# Mutational analysis of a nanobody against HY22_11970

A methionine on an acidic helix, near a glycine-rich loop, marks the site examined here on the bacterial nucleoid-associated protein HY22_11970. All structures and binding effects described are predicted by computation, and none has been measured.

Target: MQLKDMAGMLKQVQQMSQKMEEVQRELEKITVSGEAGGGMVKVVANGKQRILKIDIEKDLLKPEEVDMAQDLIVAAVNKALEESTRVAQEEMVKITGGLMQGGGMDFLKDLNLGS

Starting nanobody: EVQLVESGGGLVQPGGSLRLSCAASGFTFNSYDFIHWVRRAPGKGEELVARLYLDKGTTYYADSVKGRFTISADISKNTAYLQMNSLRVEDTAVYYCARERLRYRDGYPPEIEGHWGQGTLVTVSS

Modelled complex:
Amino acid sequence: MQLKDMAGMLKQVQQMSQKMEEVQRELEKITVSGEAGGGMVKVVANGKQRILKIDIEKDLLKPEEVDMAQDLIVAAVNKALEESTRVAQEEMVKITGGLMQGGGMDFLKDLNLGS
Amino acid sequence: EVQLVESGGGLVQPGGSLRLSCAASGFTFNSYDFIHWVRRAPGKGEELVARLYLDKGTTYYADSVKGRFTISADISKNTAYLQMNSLRVEDTAVYYCARERLRYRDGYPPEIEGHWGQGTLVTVSS
Repeated sequence: MQLKDMAGMLKQVQQMSQKMEEVQRELEKITVSGEAGGGMVKVVANGKQRILKIDIEKDLLKPEEVDMAQDLIVAAVNKALEESTRVAQEEMVKITGGLMQGGGMDFLKDLNLGS
Repeated sequence: EVQLVESGGGLVQPGGSLRLSCAASGFTFNSYDFIHWVRRAPGKGEELVARLYLDKGTTYYADSVKGRFTISADISKNTAYLQMNSLRVEDTAVYYCARERLRYRDGYPPEIEGHWGQGTLVTVSS
């Protein structure tokens, strides 16, 4: 392996790292939502899979409704996280021109591990 | 295979009444179902009109329709209804029936599954 080939590889790694930082910045700005129970629970998340807000109807906040409320919260949160994953993939394709498509979703998940 | 088919829309004068029906096929309504009526007026976004949670029979109504509209279901006919009384010109819209169901699978978190009908047009005018 020649020295010039290694320099070319390092440049490509640096360019991809720059694009990944750009993707991370854009994902924080994107919001998505998930709902359950006809809107009884509404969840807002960002493109980095962080939950920003949970709105729950008062009728769910009764002792006899605790199990239902928990189930609806789980369902709504997971819907919002599914949307977060979808928009993260779309933003990855947009910024990288498709070079990371297919593998980019796994890479984005790994970037959240350092939080 | 799972379908919701709305019917009962049409032209009615202000102050009149209509009953919308939402017939389900490919599944049977049960206690895990939430049934909604959503409307979309010309040039406007979607508005949740009414919701029925079948387990406890609890309902929600938008402020714009409280006291005038009633959501109900007849499980034996596998059909949900929206009774609309004292109709106003502002109630003119396409009305959609929707259903959400909580699903439980051993070893998995609770999930929500939803389906929508094609809509039925309600026109309120002189």

Numbering runs sequentially along each chain, not by an antibody scheme, and residues belong to the nanobody unless labelled as the target's. Initially, CDR1 and CDR2 both touch that methionine, target M68. All three CDRs meet the loop at target G37 and G38, and CDR3 extends along the helix around target D71.

1. The first mutant combines N30S in CDR1 with R103I, D106G and G114E in CDR3, all at positions without steady target contact. Predicted affinity is essentially unchanged, and the starting design remains the current lead. The new residues also stay off the target, which probably explains why the altered charges are tolerated.

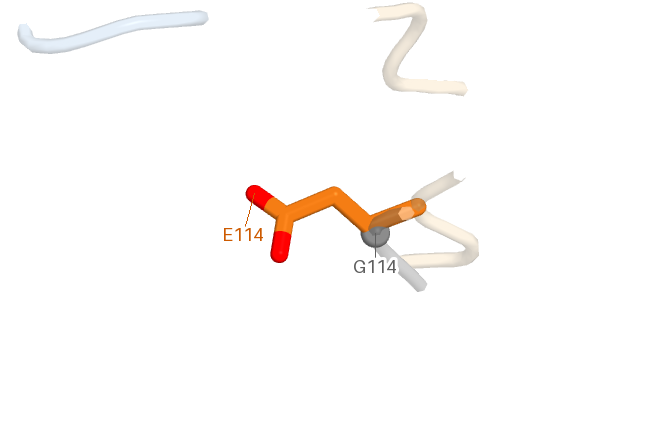
G114E, with no target residue near enough to draw; close-ups show the old side chain in gray, the new one in orange and target residues in blue. Throughout, dashed lines are the polar contacts of just the one model drawn; some don't hold up in repeat predictions, and the text doesn't count them.

2. T58Y changes a CDR2 residue with no steady contact, and P110T replaces a CDR3 proline resting on target D71 and V74. The mutant is predicted to bind more tightly and becomes the current lead. Y58 lies against target M40, D59 and E65 and hydrogen-bonds to the last, while T110 shifts to target N78. The tyrosine's longer reach is the likelier cause, although the mutations are not separated here.

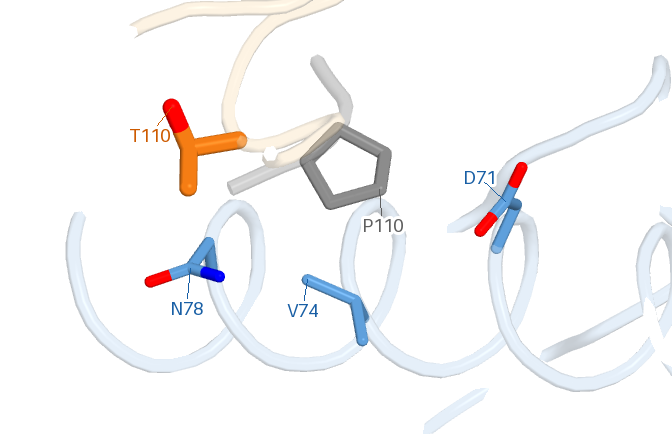
P110T with target D71, V74 and N78.

3. F34L alters a CDR1 ring touching target G37, M40 and L72, while Y104A alters a CDR3 ring that contacts and hydrogen-bonds to target D71. Predicted affinity decreases sharply. The mutant cannot be placed reliably on the target, perhaps because two aromatic surfaces are lost together.

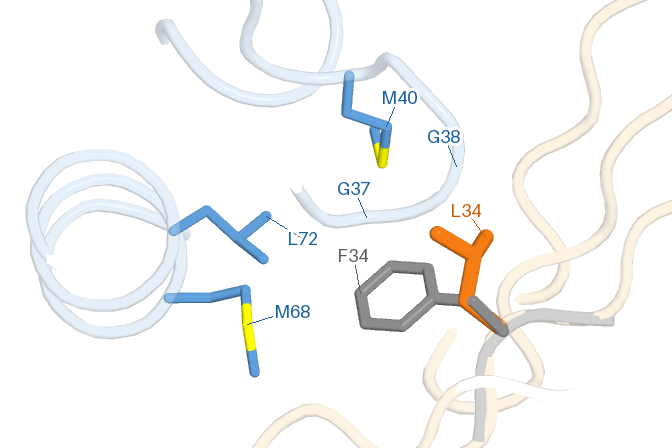
F34L overlaid on the lead's pose, with target G37, G38, M40, M68 and L72.

4. Y104N changes only the tyrosine bonded to target D71. This mutant is expected to be a weaker binder. Asparagine hardly reaches the aspartate, suggesting that a short polar group cannot replace the ring's packing.

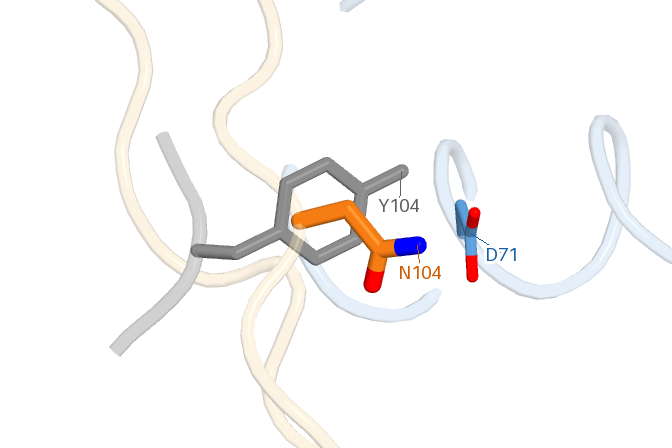
Y104N with target D71.

5. K56R exchanges a CDR2 lysine that forms a salt bridge with target E65. The mutation is predicted to improve binding and is carried forward. Arginine keeps the bridge and also lies against the glutamate, so its broad, flat guanidinium group probably adds contact at the same charge.

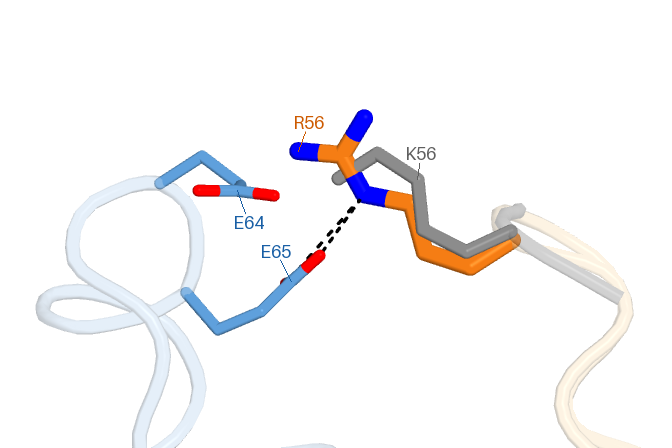
K56R with target E64 and E65.

6. R56G and Y58T replace both CDR2 partners of target E65, the tyrosine also touching target M40 and D59. The mutant is predicted to bind far more weakly. No dependable complex emerges, plausibly because neither small residue can reach across to the acidic loop.

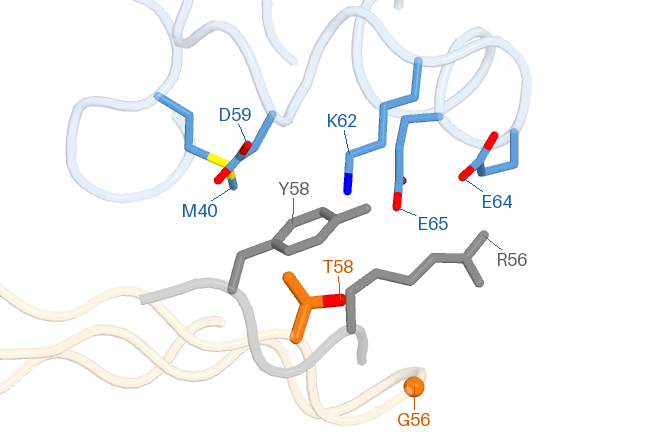
Y58T and R56G with target M40, D59, K62, E64 and E65.

7. F34Y, E100R, L102K and Y104I come together. F34 and E100 meet the target's glycine loop, the latter through hydrogen bonds to its backbone, while L102 and Y104 touch target D71. The combination is far inferior by the score, and its placement is uncertain. Arginine cannot accept backbone hydrogen bonds as glutamate does, and lysine brings charge to a packing position, but no single cause is isolated.

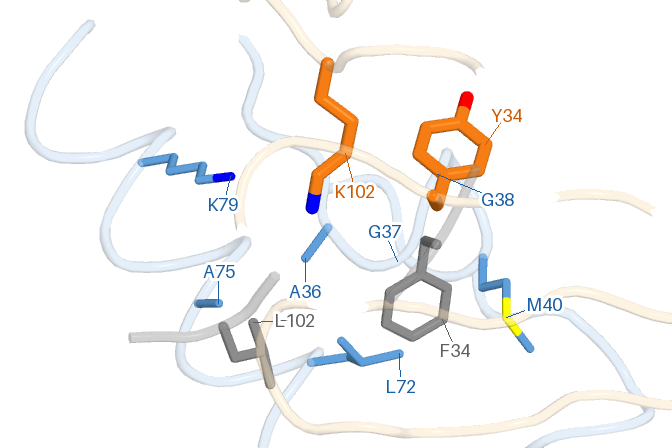
F34Y and L102K with target residues including G37, M40, L72 and A75.

8. T110P, E111D, I112L and G114W all fall in CDR3. T110 only grazes target V74 and N78, I112 rests on target A36 and A75, and the other two lack steady contacts. Predicted affinity increases, and this mutant becomes the current lead. The restored proline meets target D71, L112 keeps the isoleucine's partners, D111 brushes target A75, and W114 stays clear. Y32 and L102 gain contact with target M68 as a few other contacts lapse, so the loops may settle differently as a group.

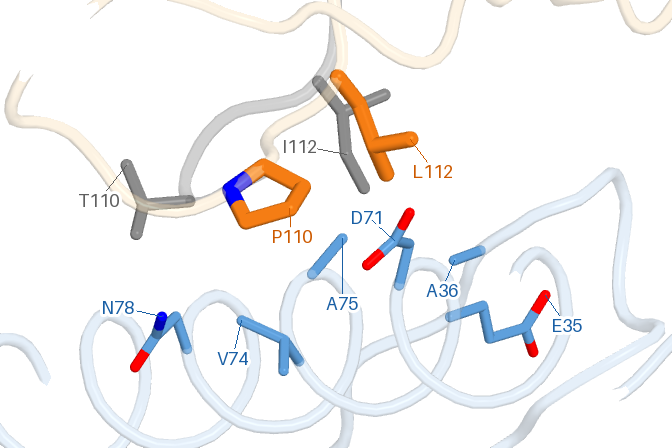
I112L and T110P with target E35, A36, D71, V74, A75 and N78.

9. This mutant carries R51H, Y104N, P110S and L112Y. In CDR2, R51 hydrogen-bonds to the target's glycine loop, touches target M40 and pairs with target E57. Y104 and P110 contact target D71, and L112 contacts target A36 and A75. The set is predicted to impair binding. H51 retains only target M40, and N104 and S110 disengage. Y112 touches target A75, N78 and K79, with a hydrogen bond to the asparagine, but this apparently does not repay the losses.

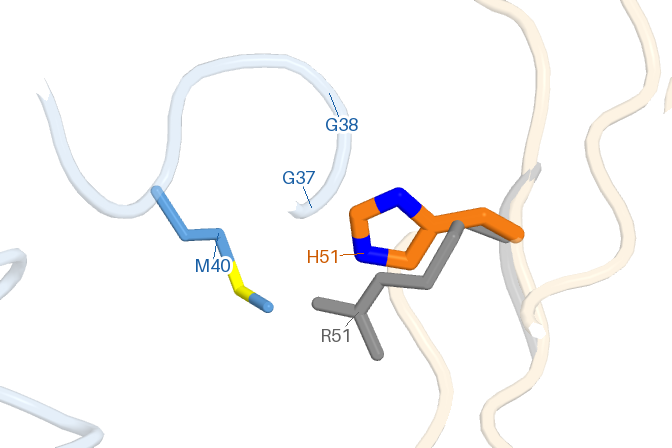
R51H, with the lead overlaid on the mutant's pose, beside target G37, G38 and M40.

10. Y32M and L102N change two residues on target M68, R51N changes the partner of target E57, and R56K changes an arginine bonded to target E65 and the backbone of target E64. A much weaker binder is expected. With no trustworthy geometry, the reason is conjectural: asparagine may be too short at 51 and too polar at 102.

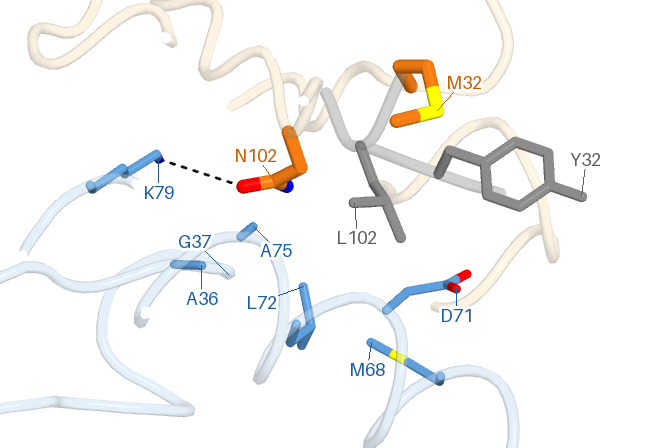
L102N and Y32M with target residues including M68, D71 and L72.

11. S31H, R51T, E100Q and L102R affect a CDR1 serine that grazes target M68, both hydrogen-bonding partners of the target's glycine loop, and the leucine on target M68, D71 and L72. Predicted affinity decreases greatly, and the binding mode is unresolved. Weakened backbone recognition and a charge on the hydrophobic patch are both plausible causes.

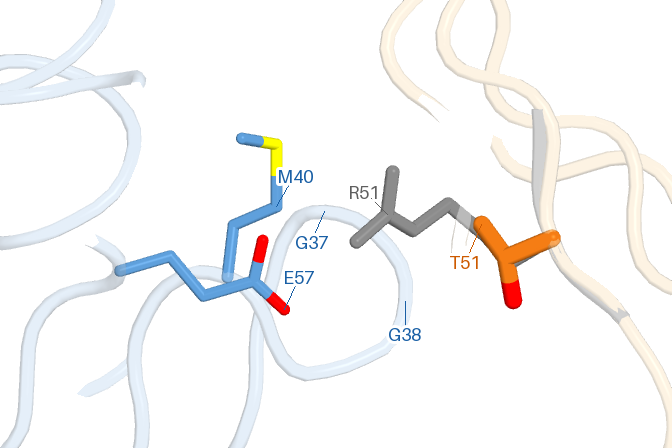
R51T overlaid on the lead's pose, with target G37, G38, M40 and E57.

12. Y58T alone reverts the tyrosine spanning target M40, D59 and E65. The mutant is predicted to bind much more weakly. Threonine merely skims target M40 and D59 and loses the hydrogen bond to target E65, which now lies near the like-charged nanobody D55. This isolates Y58 as a major contributor, probably through both ring and hydroxyl.

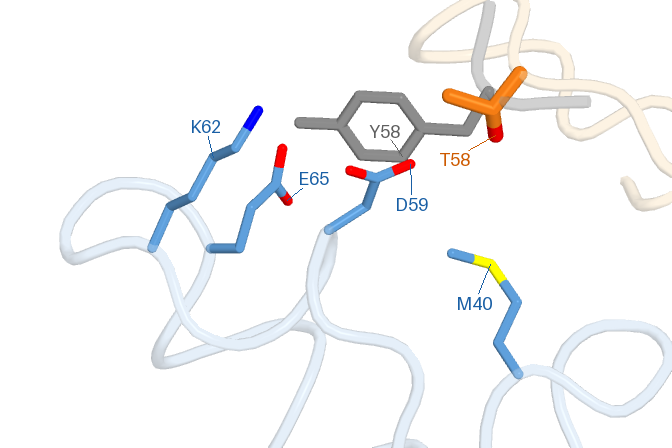
Y58T with target M40, D59, K62 and E65.

13. Y32F and Y104L replace the CDR1 tyrosine on target M68 and the CDR3 tyrosine hydrogen-bonded to target D71. Predicted binding stays about level, and the current lead is retained. Both new residues preserve their packing, while F34 gains target M68 and P110 gains target V74. Set beside Y104N, this suggests that nonpolar bulk matters more at 104 than the hydrogen bond, though Y32F could mask a cost.

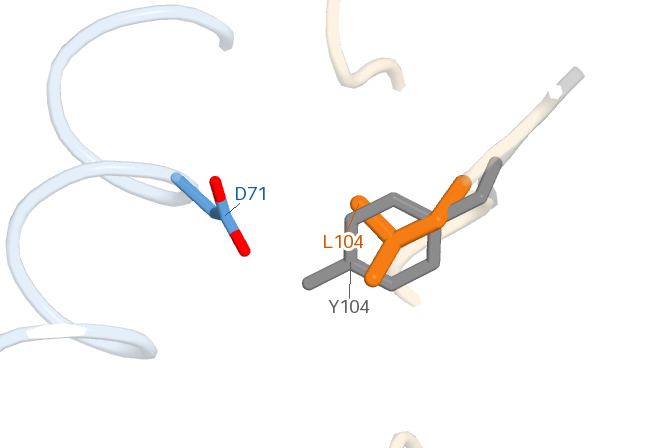
Y104L with target D71.

14. R51N, Y53G and Y58N change three CDR2 residues surrounding target M40, and L102R changes the leucine on the target's helix. Together they are predicted to impair binding severely. No reliable arrangement is found, consistent with stripping much of the cover from both target methionines.

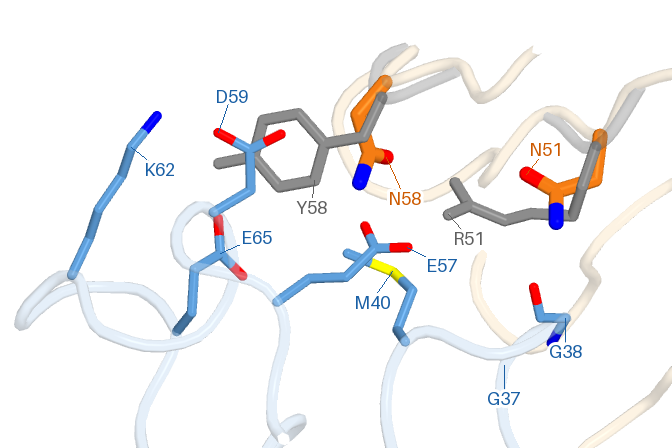
R51N and Y58N overlaid on the lead's pose, with target residues including G38, M40, E57, D59 and E65.

15. Y58H alters the ring on target M40, D59 and E65, while E100T alters the glutamate bonded to the backbone of target G37 and G38. The mutant is expected to be a far weaker binder. Its contacts cannot be assigned, but both replacements may be too short to keep the original hydrogen bonds.

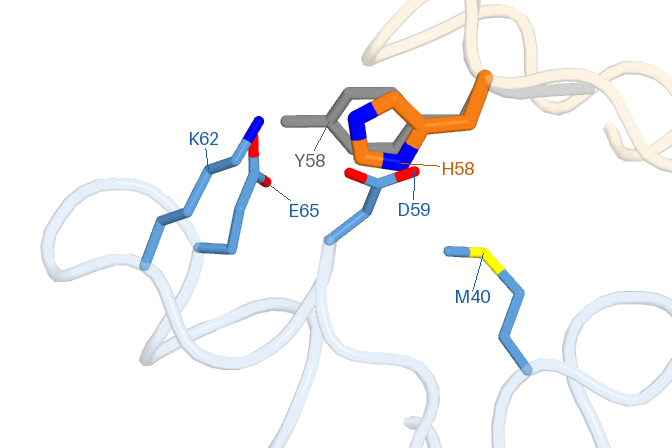
Y58H overlaid on the lead's pose, with target M40, D59, K62 and E65.

16. Y32K, R56K, Y58T and W114D replace a tyrosine on target M68, both partners of target E65, and a tryptophan without steady contact. Predicted affinity decreases. K32 leaves the target, K56 keeps only its salt bridge, and T58 scarcely meets target M40, all plausible costs. The drop is smaller than for Y58T alone, which the contacts do not clearly explain.

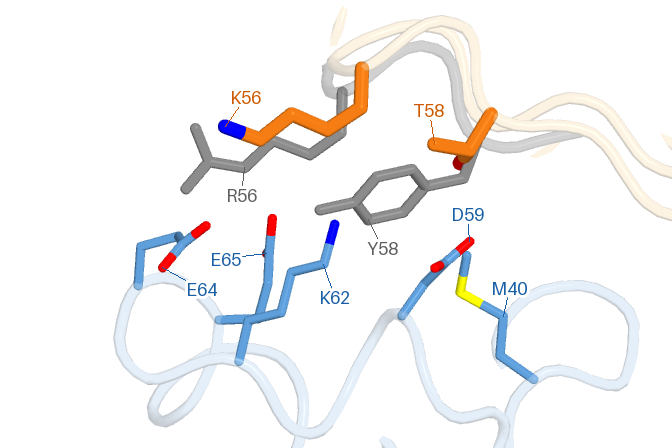
Y58T and R56K with target M40, D59, K62, E64 and E65.

17. Y53E changes the CDR2 ring lying on target M40 and M68, and P110N changes the proline on target D71. The mutant is markedly inferior by the score. E53 keeps only target M68, N110 just brushes target N78, and Y32 and L102 both lose target M68. A carboxylate probably suits this hydrophobic patch and its acidic surroundings poorly, although removing the proline may also loosen CDR3.

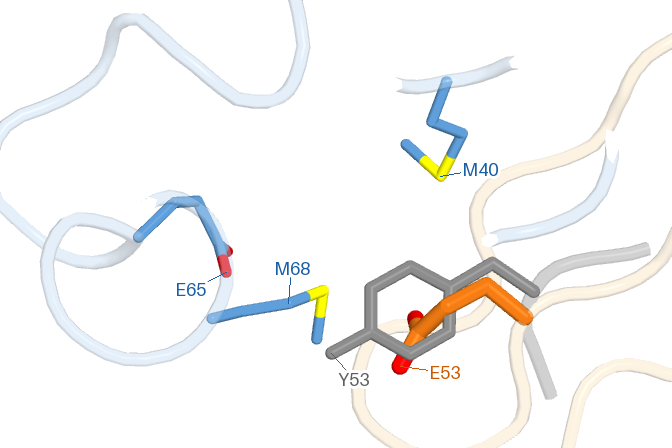
Y53E with target M40, E65 and M68.

The best design overall is mutant 8, which differs from the start by K56R, T58Y, E111D, I112L and G114W. It is predicted to bind far more tightly than the starting nanobody, with moderate confidence in the modelled interface.

Final nanobody: EVQLVESGGGLVQPGGSLRLSCAASGFTFNSYDFIHWVRRAPGKGEELVARLYLDRGYTYYADSVKGRFTISADISKNTAYLQMNSLRVEDTAVYYCARERLRYRDGYPPDLEWHWGQGTLVTVSS

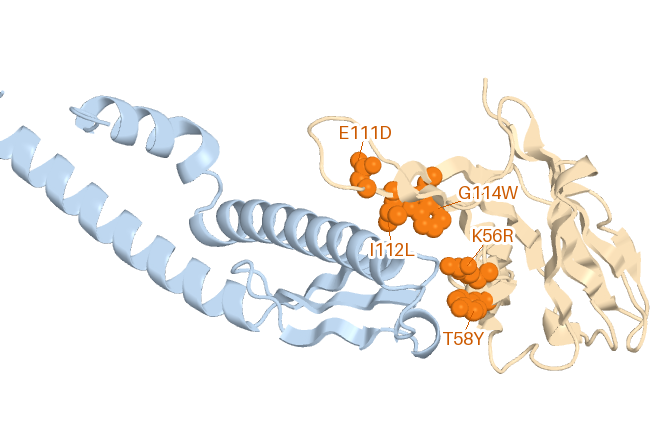
The final complex, with the target in pale blue, the nanobody in pale orange and side chains that differ from the start as orange spheres.

The predictions favor tyrosine at 58 and arginine at 56, both engaging target E65, and a bulky side chain at 104 against target D71, where tyrosine or possibly leucine serves. Single mutations support these three positions. On evidence from combined mutations only, they also favor R51 and E100 against the backbone of the target's glycine loop, aromatic rings at 32, 34 and 53 with leucine at 102 over target M40, M68 and L72, and proline at 110 and leucine at 112 along the helix. They disfavor shortening these side chains or placing charge on the hydrophobic patch, even positive charge that might seem to suit so acidic a site.